The target is a thioredoxin family protein from Paenibacillus.

Target sequence: MNGQVPSDIDLLYLYSPLCGTCNVASRMLDVVEHLLPELRFERLNVNEVPDLAQAYQVESVPCLLIWRTIEVKRNQQDLISHNVFVYPQKIYAFHSIPYLYERLRGGGMDDSSR

Starting nanobody, numbered sequentially along the chain: QVQLQESGGGLVQAGGSLRLSCAASGHVSSIKVYGWFRQAPGKEREFVGAIRVKYDRASYADSVKDRFTISRDNAKNTVYLEMNNLKPEDTAVYYCAASEISVPFYYLESYYKYWGQGTQVTVSS

Predicted starting complex, target first:
């Protein structure tokens, strides 16, 4: 599970029905999903997947797991490529739609420090 | 509350083709993923392929990906496994499975709540 990349999901949003902030995060992700149709979003109640939450060390919800992001190369503006994370990145803080958009459409050549 | 019934198994010569059907009934609107698994005699059950309802997108195990095709007929609530260029090593009981959650890794059998009884496929040389 961990160390593998899903074949048809780029992003997985984990929530709980008991989570007060998950509705706000979900609404932000609705907008982001519309803005980034190249990325495949899925959503999952964390209580239905305790072994997945344990494997990725998901500490709280809302949580976004990121296996793929988009990169558009500046010197070749029409080219779209993907950054792939076999150990998915995790977002717990859903600051704003521009923040989420930037994280998912970053020009990351590097990253891994955190 | 979902029942799955496989059909279409049988005996076929190597190099031949066979199409399995999985008819779903009951509360089918809750299903997000359909999977196909198989179990050969004396071996553990293994993943064959799956289809995600949201995008009608299929994925396959490496051993079958150029020979097998999964499709759906939404009007009939039926999932198909079309098997081409069959080999003796494809001999197995084939199971249809269904999940109500957006399973990120199709091979994780524990997330498939509903299973059919299986249909035998035998490929002779």
């Amino acid at each position: 599970m961990n160390g593998q990349v899903p074949s048809d999901i780029d992003l997985l949003y984990l929530y709980s029905p008991l989570c007060g902030t998950c509705n706000v995060a979900s609404r932000m992700l609705d907008v982001v999903e519309h803005l980034l149709p190249e990325l495949r979003f899925e959503r999952l109640n964390v209580n239905e997947v305790p072994d997945l939450a344990q494997a990725y060390q998901v500490e709280s919800v809302p949580c976004l797991l990121i296996w793929r992001t988009i990169e558009v190369k500046r010197n070749q503006q029409d080219l779209i490529s993907h950054n792939v994370f076999v150990y998915p990145q995790k977002i717990y803080a859903f600051h704003s739609i521009p923040y989420l958009y930037e994280r998912l459409r970053g020009g990351g050549m590097d990253d891994s420090s955190r | 509350q979902v029942q799955l019934q496989e059909s279409g198994g049988g005996l076929v010569q190597a190099g031949g083709s066979l199409r399995l059907s999985c008819a779903a009934s009951g509360h089918v609107s809750s299903i997000k993923v359909y999977g196909w698994f198989r179990q050969a005699p004396g071996k553990e059950r293994e993943f064959v392929g799956a289809i995600r309802v949201k995008y009608d997108r299929a994925s396959y195990a490496d051993s079958v990906k150029d020979r097998f095709t999964i499709s759906r007929d939404n009007a009939k609530n039926t999932v198909y496994l079309e098997m081409n260029n069959l080999k003796p090593e494809d001999t197995a009981v084939y199971y249809c499975a269904a999940s109500e959650i957006s399973v990120p890794f199709y091979y994780l059998e524990s997330y498939y709540k509903y299973w059919g009884q299986g249909t035998q496929v035998t490929v002779s040389s």

Every structure here, and every gain, loss or tie, is estimated by computation rather than measured.

## Step 1: S102I

We begin in the binder's CDR3, where S102 hydrogen-bonds to the target's E42 and rests against it. S102I is predicted to leave binding about unchanged. Isoleucine keeps the packing but cannot make the hydrogen bond. Meanwhile, the binder's R52 gains a salt bridge to E42 and its S59 loses a bond to the target's S7, so gains and losses may cancel. The starting sequence remains our working design.

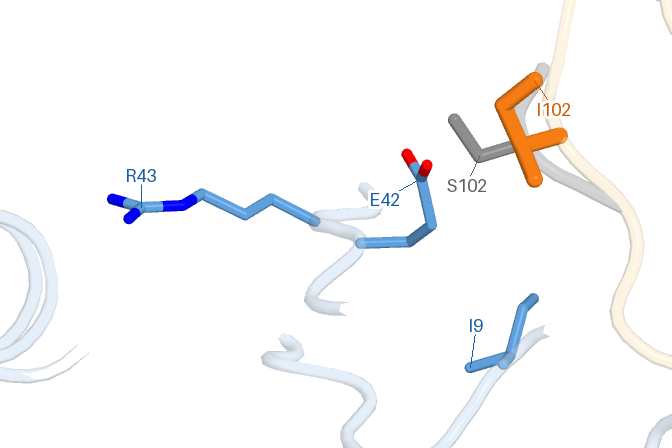
S102I near the target's I9, E42 and R43, with the old side chain in gray, the new one in orange and target residues in blue. Here and below, any dashes link polar atoms that lie close in one sampled model; the text follows the consensus of the predictions, so the two can differ.

## Step 2: Y111F

Farther along CDR3, Y111 lies against the target's V49 and D51 and hydrogen-bonds to D51. Y111F removes just the hydroxyl, and it underperforms badly in silico. The variant has no reliable placement on the target. Since the ring is still there, the hydroxyl probably matters, perhaps through that bond to D51. We keep tyrosine.

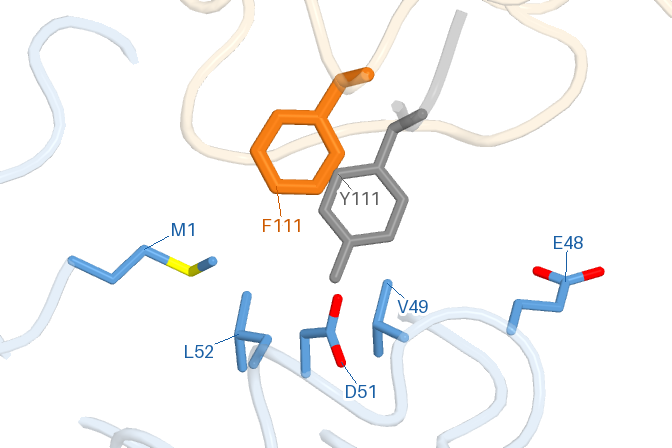
Y111F beside the target's V49, D51 and L52.

## Step 3: Y55K and F105I

Now take two swaps together. Y55K replaces a CDR2 tyrosine that only grazes the target's E33, F41 and E42. F105I replaces a CDR3 ring nestled among the target's M1, Q4, V5, P6 and W67. The pair is predicted to weaken binding sharply, and no dependable complex emerges. Losing the well-packed ring is a plausible cause, but we cannot separate the swaps. Neither is kept.

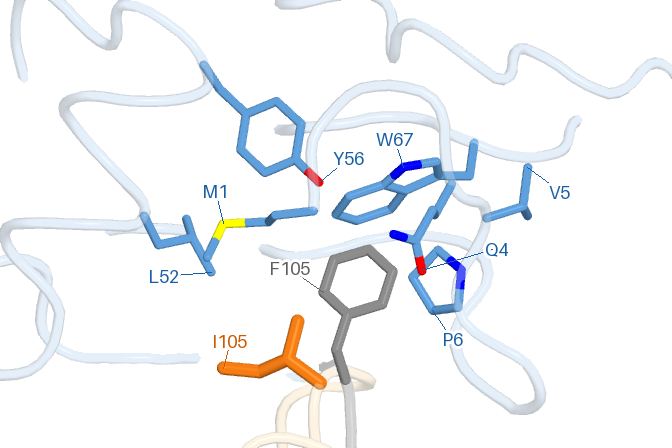
F105I, overlaid on the earlier design's pose, near the target's M1, Q4, V5, P6 and W67.

## Step 4: F105N

F105N changes that same ring on its own, putting a small polar amide where phenylalanine meets the target's N-terminal stretch and W67. This variant is predicted to bind worse. Asparagine leaves those partners and merely brushes the target's L52, while the binder's Y106 and Y107 lose hydrogen bonds to the target's D8 and M1 backbone. The patch seems to need a broad nonpolar surface, so phenylalanine stays.

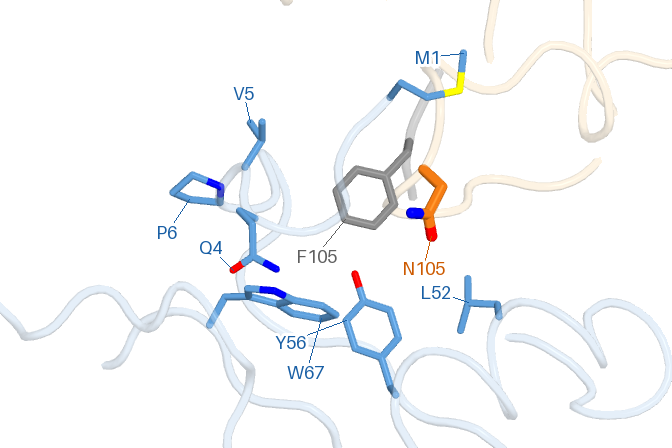
F105N with the target's M1, Q4, V5, P6, L52 and W67.

## Step 5: Y55I

Y55I isolates the CDR2 position, where tyrosine makes only glancing contact with the target's E33, F41 and E42. The swap is expected to hurt a great deal, and we set it aside. The binder finds no convincing pose, which such faint contacts do not explain.

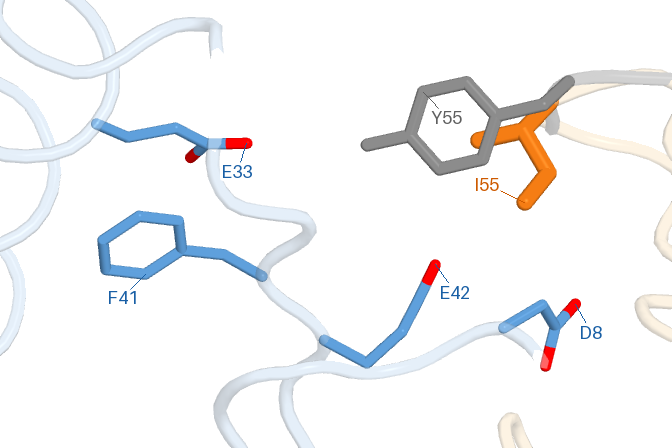
Y55I, superimposed on the earlier design's pose, near the target's E33, F41 and E42.

## Step 6: V103I

Back in CDR3, V103 hardly touches the target's I9, and V103I adds a single carbon. The variant outperforms the working design in silico by a wide margin. Yet isoleucine itself makes no consistent contact with the target.

The changes lie elsewhere. The binder's R52 gains a salt bridge to the target's E42, and its Y55 settles against the target's R40, while its R57, Y107 and Y111 give up some contacts. The larger side chain may favor a loop shape that seats CDR2 better. That bridge also appeared in step 1 without a net gain, so it is unlikely to be the whole explanation. V103I joins the working design.

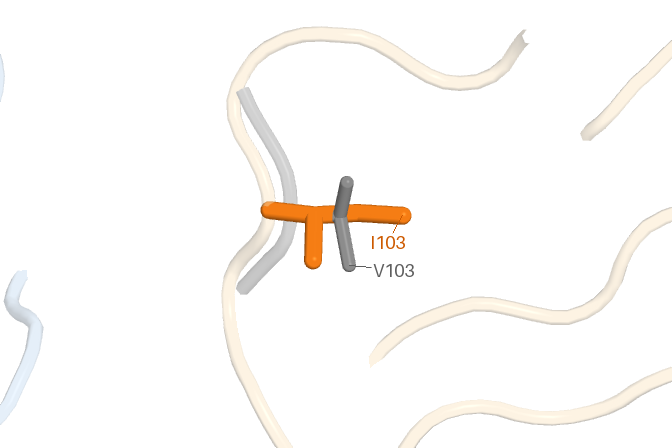
V103I, with no target residue near enough to be drawn.

## Step 7: Y111L

In this working design, the binder's Y111 only skims the target's L52. Y111L trades it for a smaller, nonaromatic side chain and is predicted to bind far worse, with no trustworthy pose. The current contacts do not account for that, although leucine, like phenylalanine, lacks the hydroxyl. Tyrosine remains.

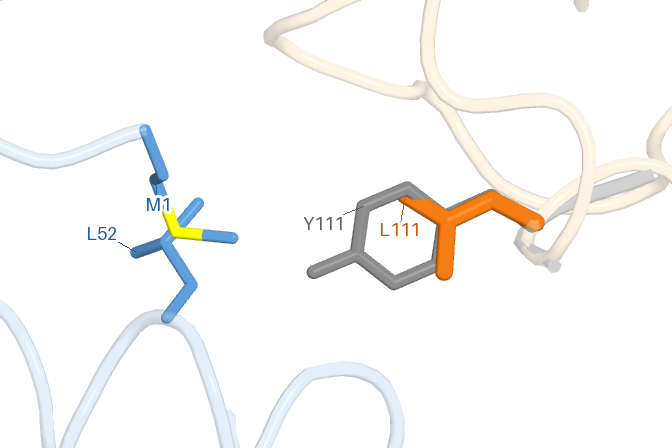
Y111L near the target's M1 and L52.

## Step 8: P104R

P104, in CDR3, sits against the target's L12 and L52. P104R brings in a long, charged side chain, and the predicted result is much weaker binding. No reliable complex forms in the model. A charge is probably unwelcome between leucines, and the loop also loses proline's backbone constraint. We discard the swap.

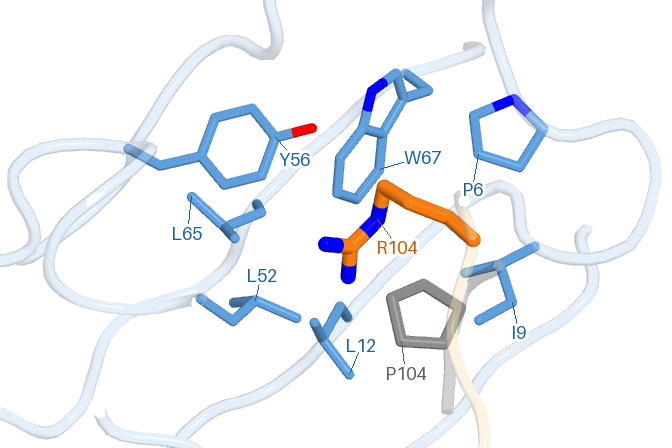
P104R among the target's P6, I9, L12, L52 and W67.

## Step 9: S59N and I101V

Here S59N alters a CDR2 residue that hydrogen-bonds to the target's S7, and I101V shortens a CDR3 residue lying on the target's L44 and E48. Together they underperform in silico. Both new residues keep the same partners, although the binder's R57 stops packing on the target's R40. Valine may fill its space less well, but the contacts give no clear cause and either swap could be responsible. We take neither.

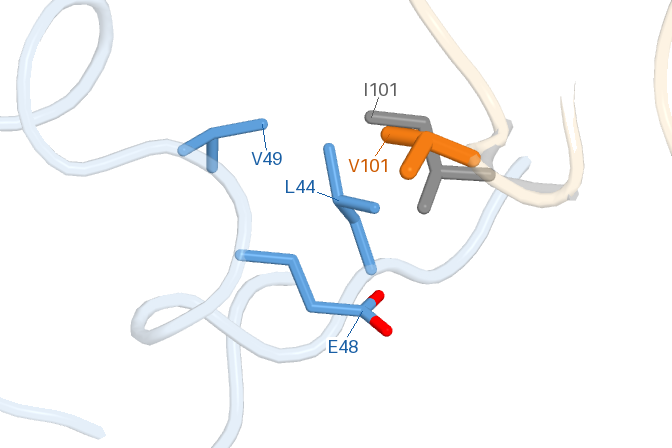
I101V against the target's L44, E48 and V49.

## Step 10: Y55R

Since V103I, the binder's Y55 has become more involved. It lies on the target's R40 and F41 and hydrogen-bonds to E33 and the F41 backbone. Y55R is expected to hurt severely, leaving no credible pose. Arginine could in principle pair with E33, but it would also put a positive charge beside R40. Since neutral isoleucine fared badly too, the likelier common cause is losing tyrosine's ring and hydroxyl. Y55 stays.

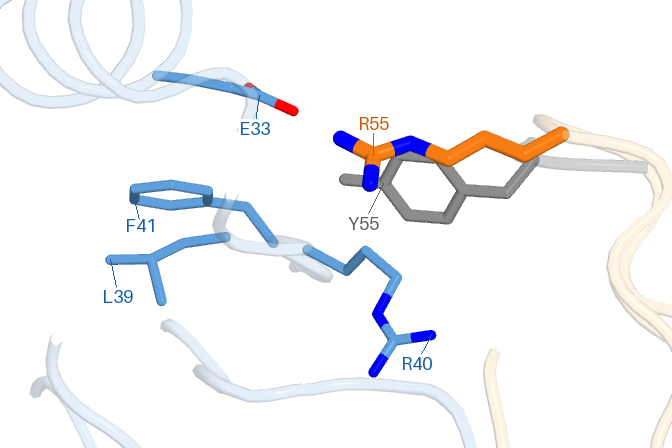
Y55R, placed on the earlier design's pose, by the target's E33, R40 and F41.

## Step 11: Y106L and L108K

Both of these swaps are in CDR3. Y106L replaces a tyrosine that packs against the target's D8 and hydrogen-bonds to it, and L108K replaces a leucine that scarcely reaches the target's M1. The combination is predicted to strengthen binding.

Leucine still leans on D8, without the hydrogen bond, and lysine has no lasting target contact. The binder's Y111 regains its packing on the target's D51, while its S59 loses the bond to the target's S7. Lysine may suit an exposed position better than leucine, or the loop may settle more comfortably, but we cannot credit either swap alone. Both enter the working design.

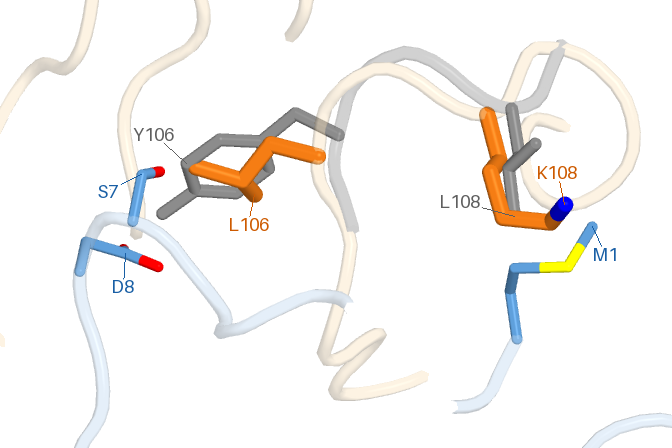
Y106L and L108K near the target's M1, S7 and D8.

## Step 12: S102H and P104I

The binder's S102 now touches and hydrogen-bonds to the target's E42 and also bonds to the backbone of R43. Its P104 still rests on the target's L12 and L52. Enlarging both, with S102H and P104I, gives a variant predicted to bind much worse, with no well-defined pose. Crowding or a change in loop shape could be responsible, and this step cannot tell us which swap matters more. Both are dropped.

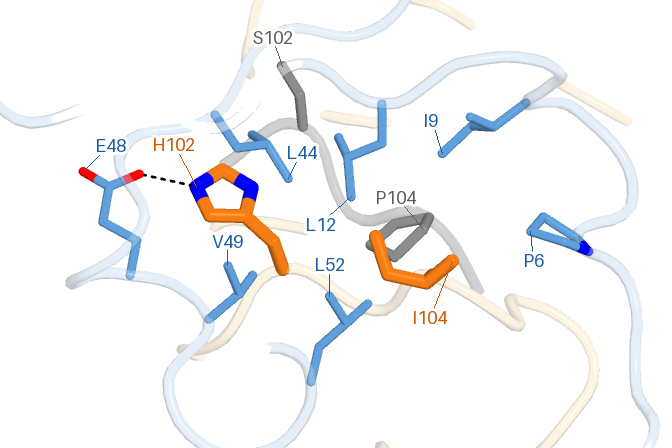
P104I and S102H with the target's I9, L12, L44, E48 and L52.

## Step 13: K54R and F105G

K54R preserves the charge of a CDR2 lysine that forms a salt bridge with the target's E33, bonds to the F41 backbone and sits near the like-charged R43. F105G removes the ring contacting the target's Q4, V5, P6, Y56 and W67. In silico, this pair underperforms heavily.

Arginine keeps the salt bridge, but both it and the binder's Y55 lack the bonds formerly made to the F41 backbone. Glycine holds no steady contact at all. The emptied patch fits what we saw with F105N, though K54R may contribute. The working design stands.

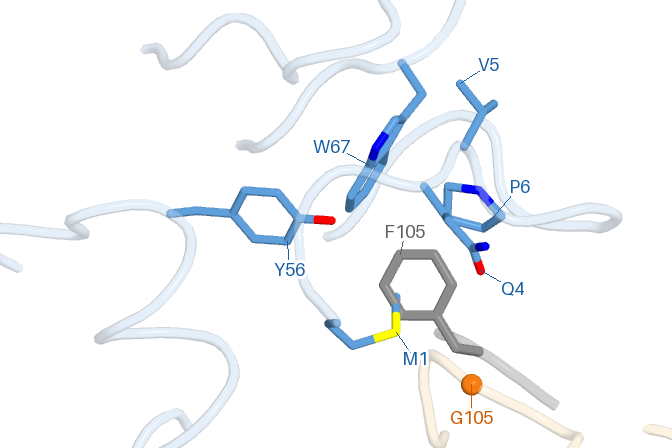
F105G facing the target's Q4, V5, P6, Y56 and W67.

## Step 14: P104I

Now P104I comes alone, replacing the proline on the target's L12 and L52. It is expected to hurt. Isoleucine keeps both leucines and reaches the target's P6 and I9 as well, but the binder's F105 slips off the target's V5, and its L106 off D8. Added bulk or lost rigidity apparently unsettles the neighbors, so proline stays. The setback is milder than in step 12, suggesting that S102H added harm there.

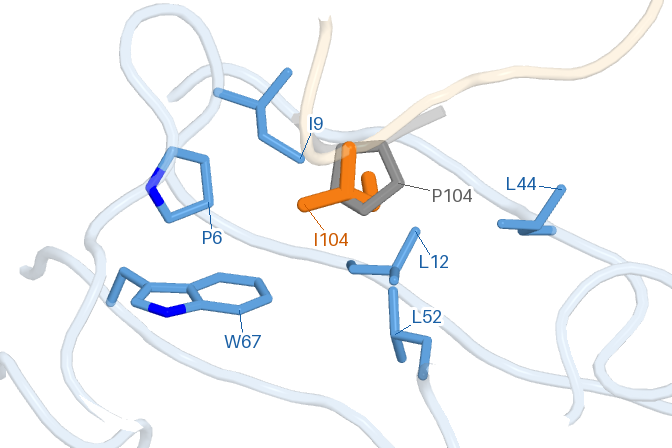
P104I among the target's P6, I9, L12 and L52.

## Step 15: S59A and Y111I

S59A trims a CDR2 serine that now only brushes the target's S7 and D8. Y111I replaces a tyrosine that once again lies on the target's V49 and D51 and hydrogen-bonds to D51. The two are predicted to weaken binding greatly.

Alanine picks up packing on D8, but isoleucine has no stable partner, and the binder's R52 loses its bridge to the target's E42. The earlier swaps at 111 make tyrosine's loss the main suspect, although S59A is not tested alone. Neither goes forward.

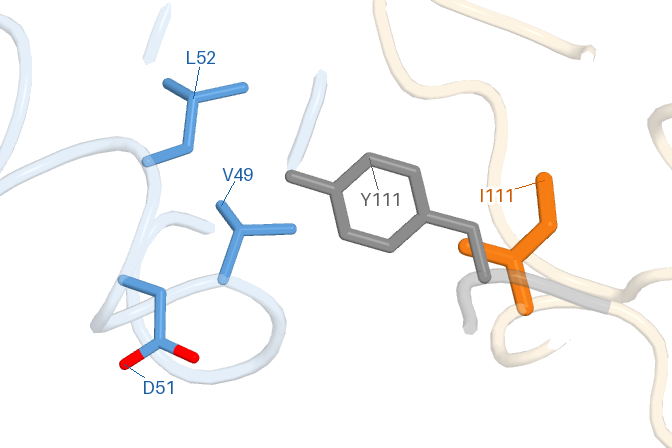
Y111I beside the target's V49, D51 and L52.

## Step 16: R52D

The binder's R52, in CDR2, packs against the target's D8, I9 and E42 and forms salt bridges with both acids. R52D reverses its charge and is predicted to bind far worse. The model yields no convincing placement. A short, negative side chain cannot make those bridges and would probably repel both partners, so arginine is retained.

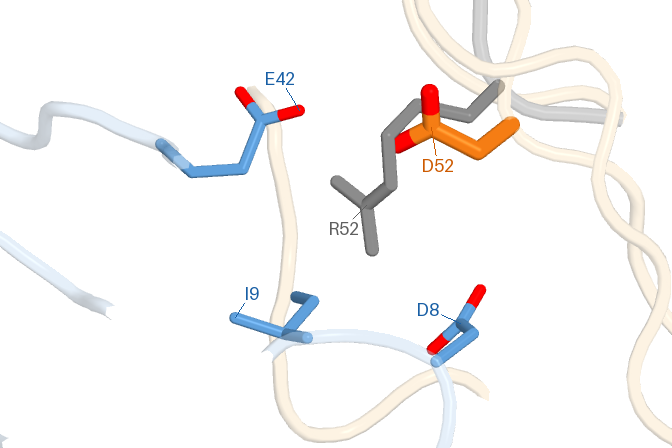
R52D facing the target's D8, I9 and E42.

## Step 17: S102W

S102W puts a large indole in place of the serine that bonds to the target's E42 and R43 backbone. It underperforms markedly in silico. Tryptophan packs on the target's I9, L12 and E42, but the pose shifts, serine's hydrogen bonds disappear, and the binder's R52 loses its hold on I9 and E42. Isoleucine was tolerated here in the starting design, so the trouble is more likely bulk than the missing hydroxyl alone. We keep serine.

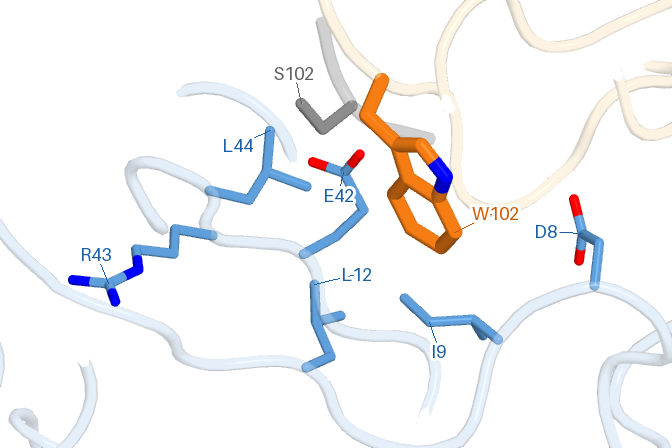
S102W with the target's I9, L12, E42 and R43.

## What this target wants

The best design overall comes from step 11 and carries V103I, Y106L and L108K. It is predicted to bind far better than the start, with a confidently modelled interface.

Final sequence: QVQLQESGGGLVQAGGSLRLSCAASGHVSSIKVYGWFRQAPGKEREFVGAIRVKYDRASYADSVKDRFTISRDNAKNTVYLEMNNLKPEDTAVYYCAASEISIPFLYKESYYKYWGQGTQVTVSS

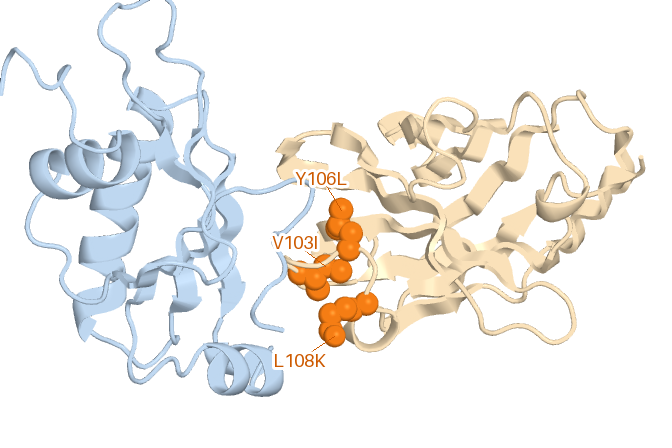
The final complex, with the target in pale blue, the binder in pale orange and the side chains that differ from the start as orange spheres.

In CDR2, the predictions favor arginine at 52, bridging the target's D8 and E42, and tyrosine at 55, lying on the target's R40 and bonding to E33 and the F41 backbone. The binder's K54 also pairs with E33, though it is never changed alone.

In CDR3, they favor a compact residue at 102, where serine bonds to the target's E42 and R43 backbone. They prefer proline at 104 against the target's L12 and L52, phenylalanine at 105 against its N-terminal stretch, Y56 and W67, and tyrosine at 111 against its V49 and D51. The binder's I101 adds packing on the target's L44 and E48.

The predicted gains come from residues with little direct contact or a replaceable one: isoleucine at 103, and leucine at 106 together with lysine at 108. The predictions argue against a negative charge at 52, large rings at 102, a bigger or charged residue at 104, a small or polar one at 105, and giving up either tyrosine at 55 or 111, even when it appears to touch very little.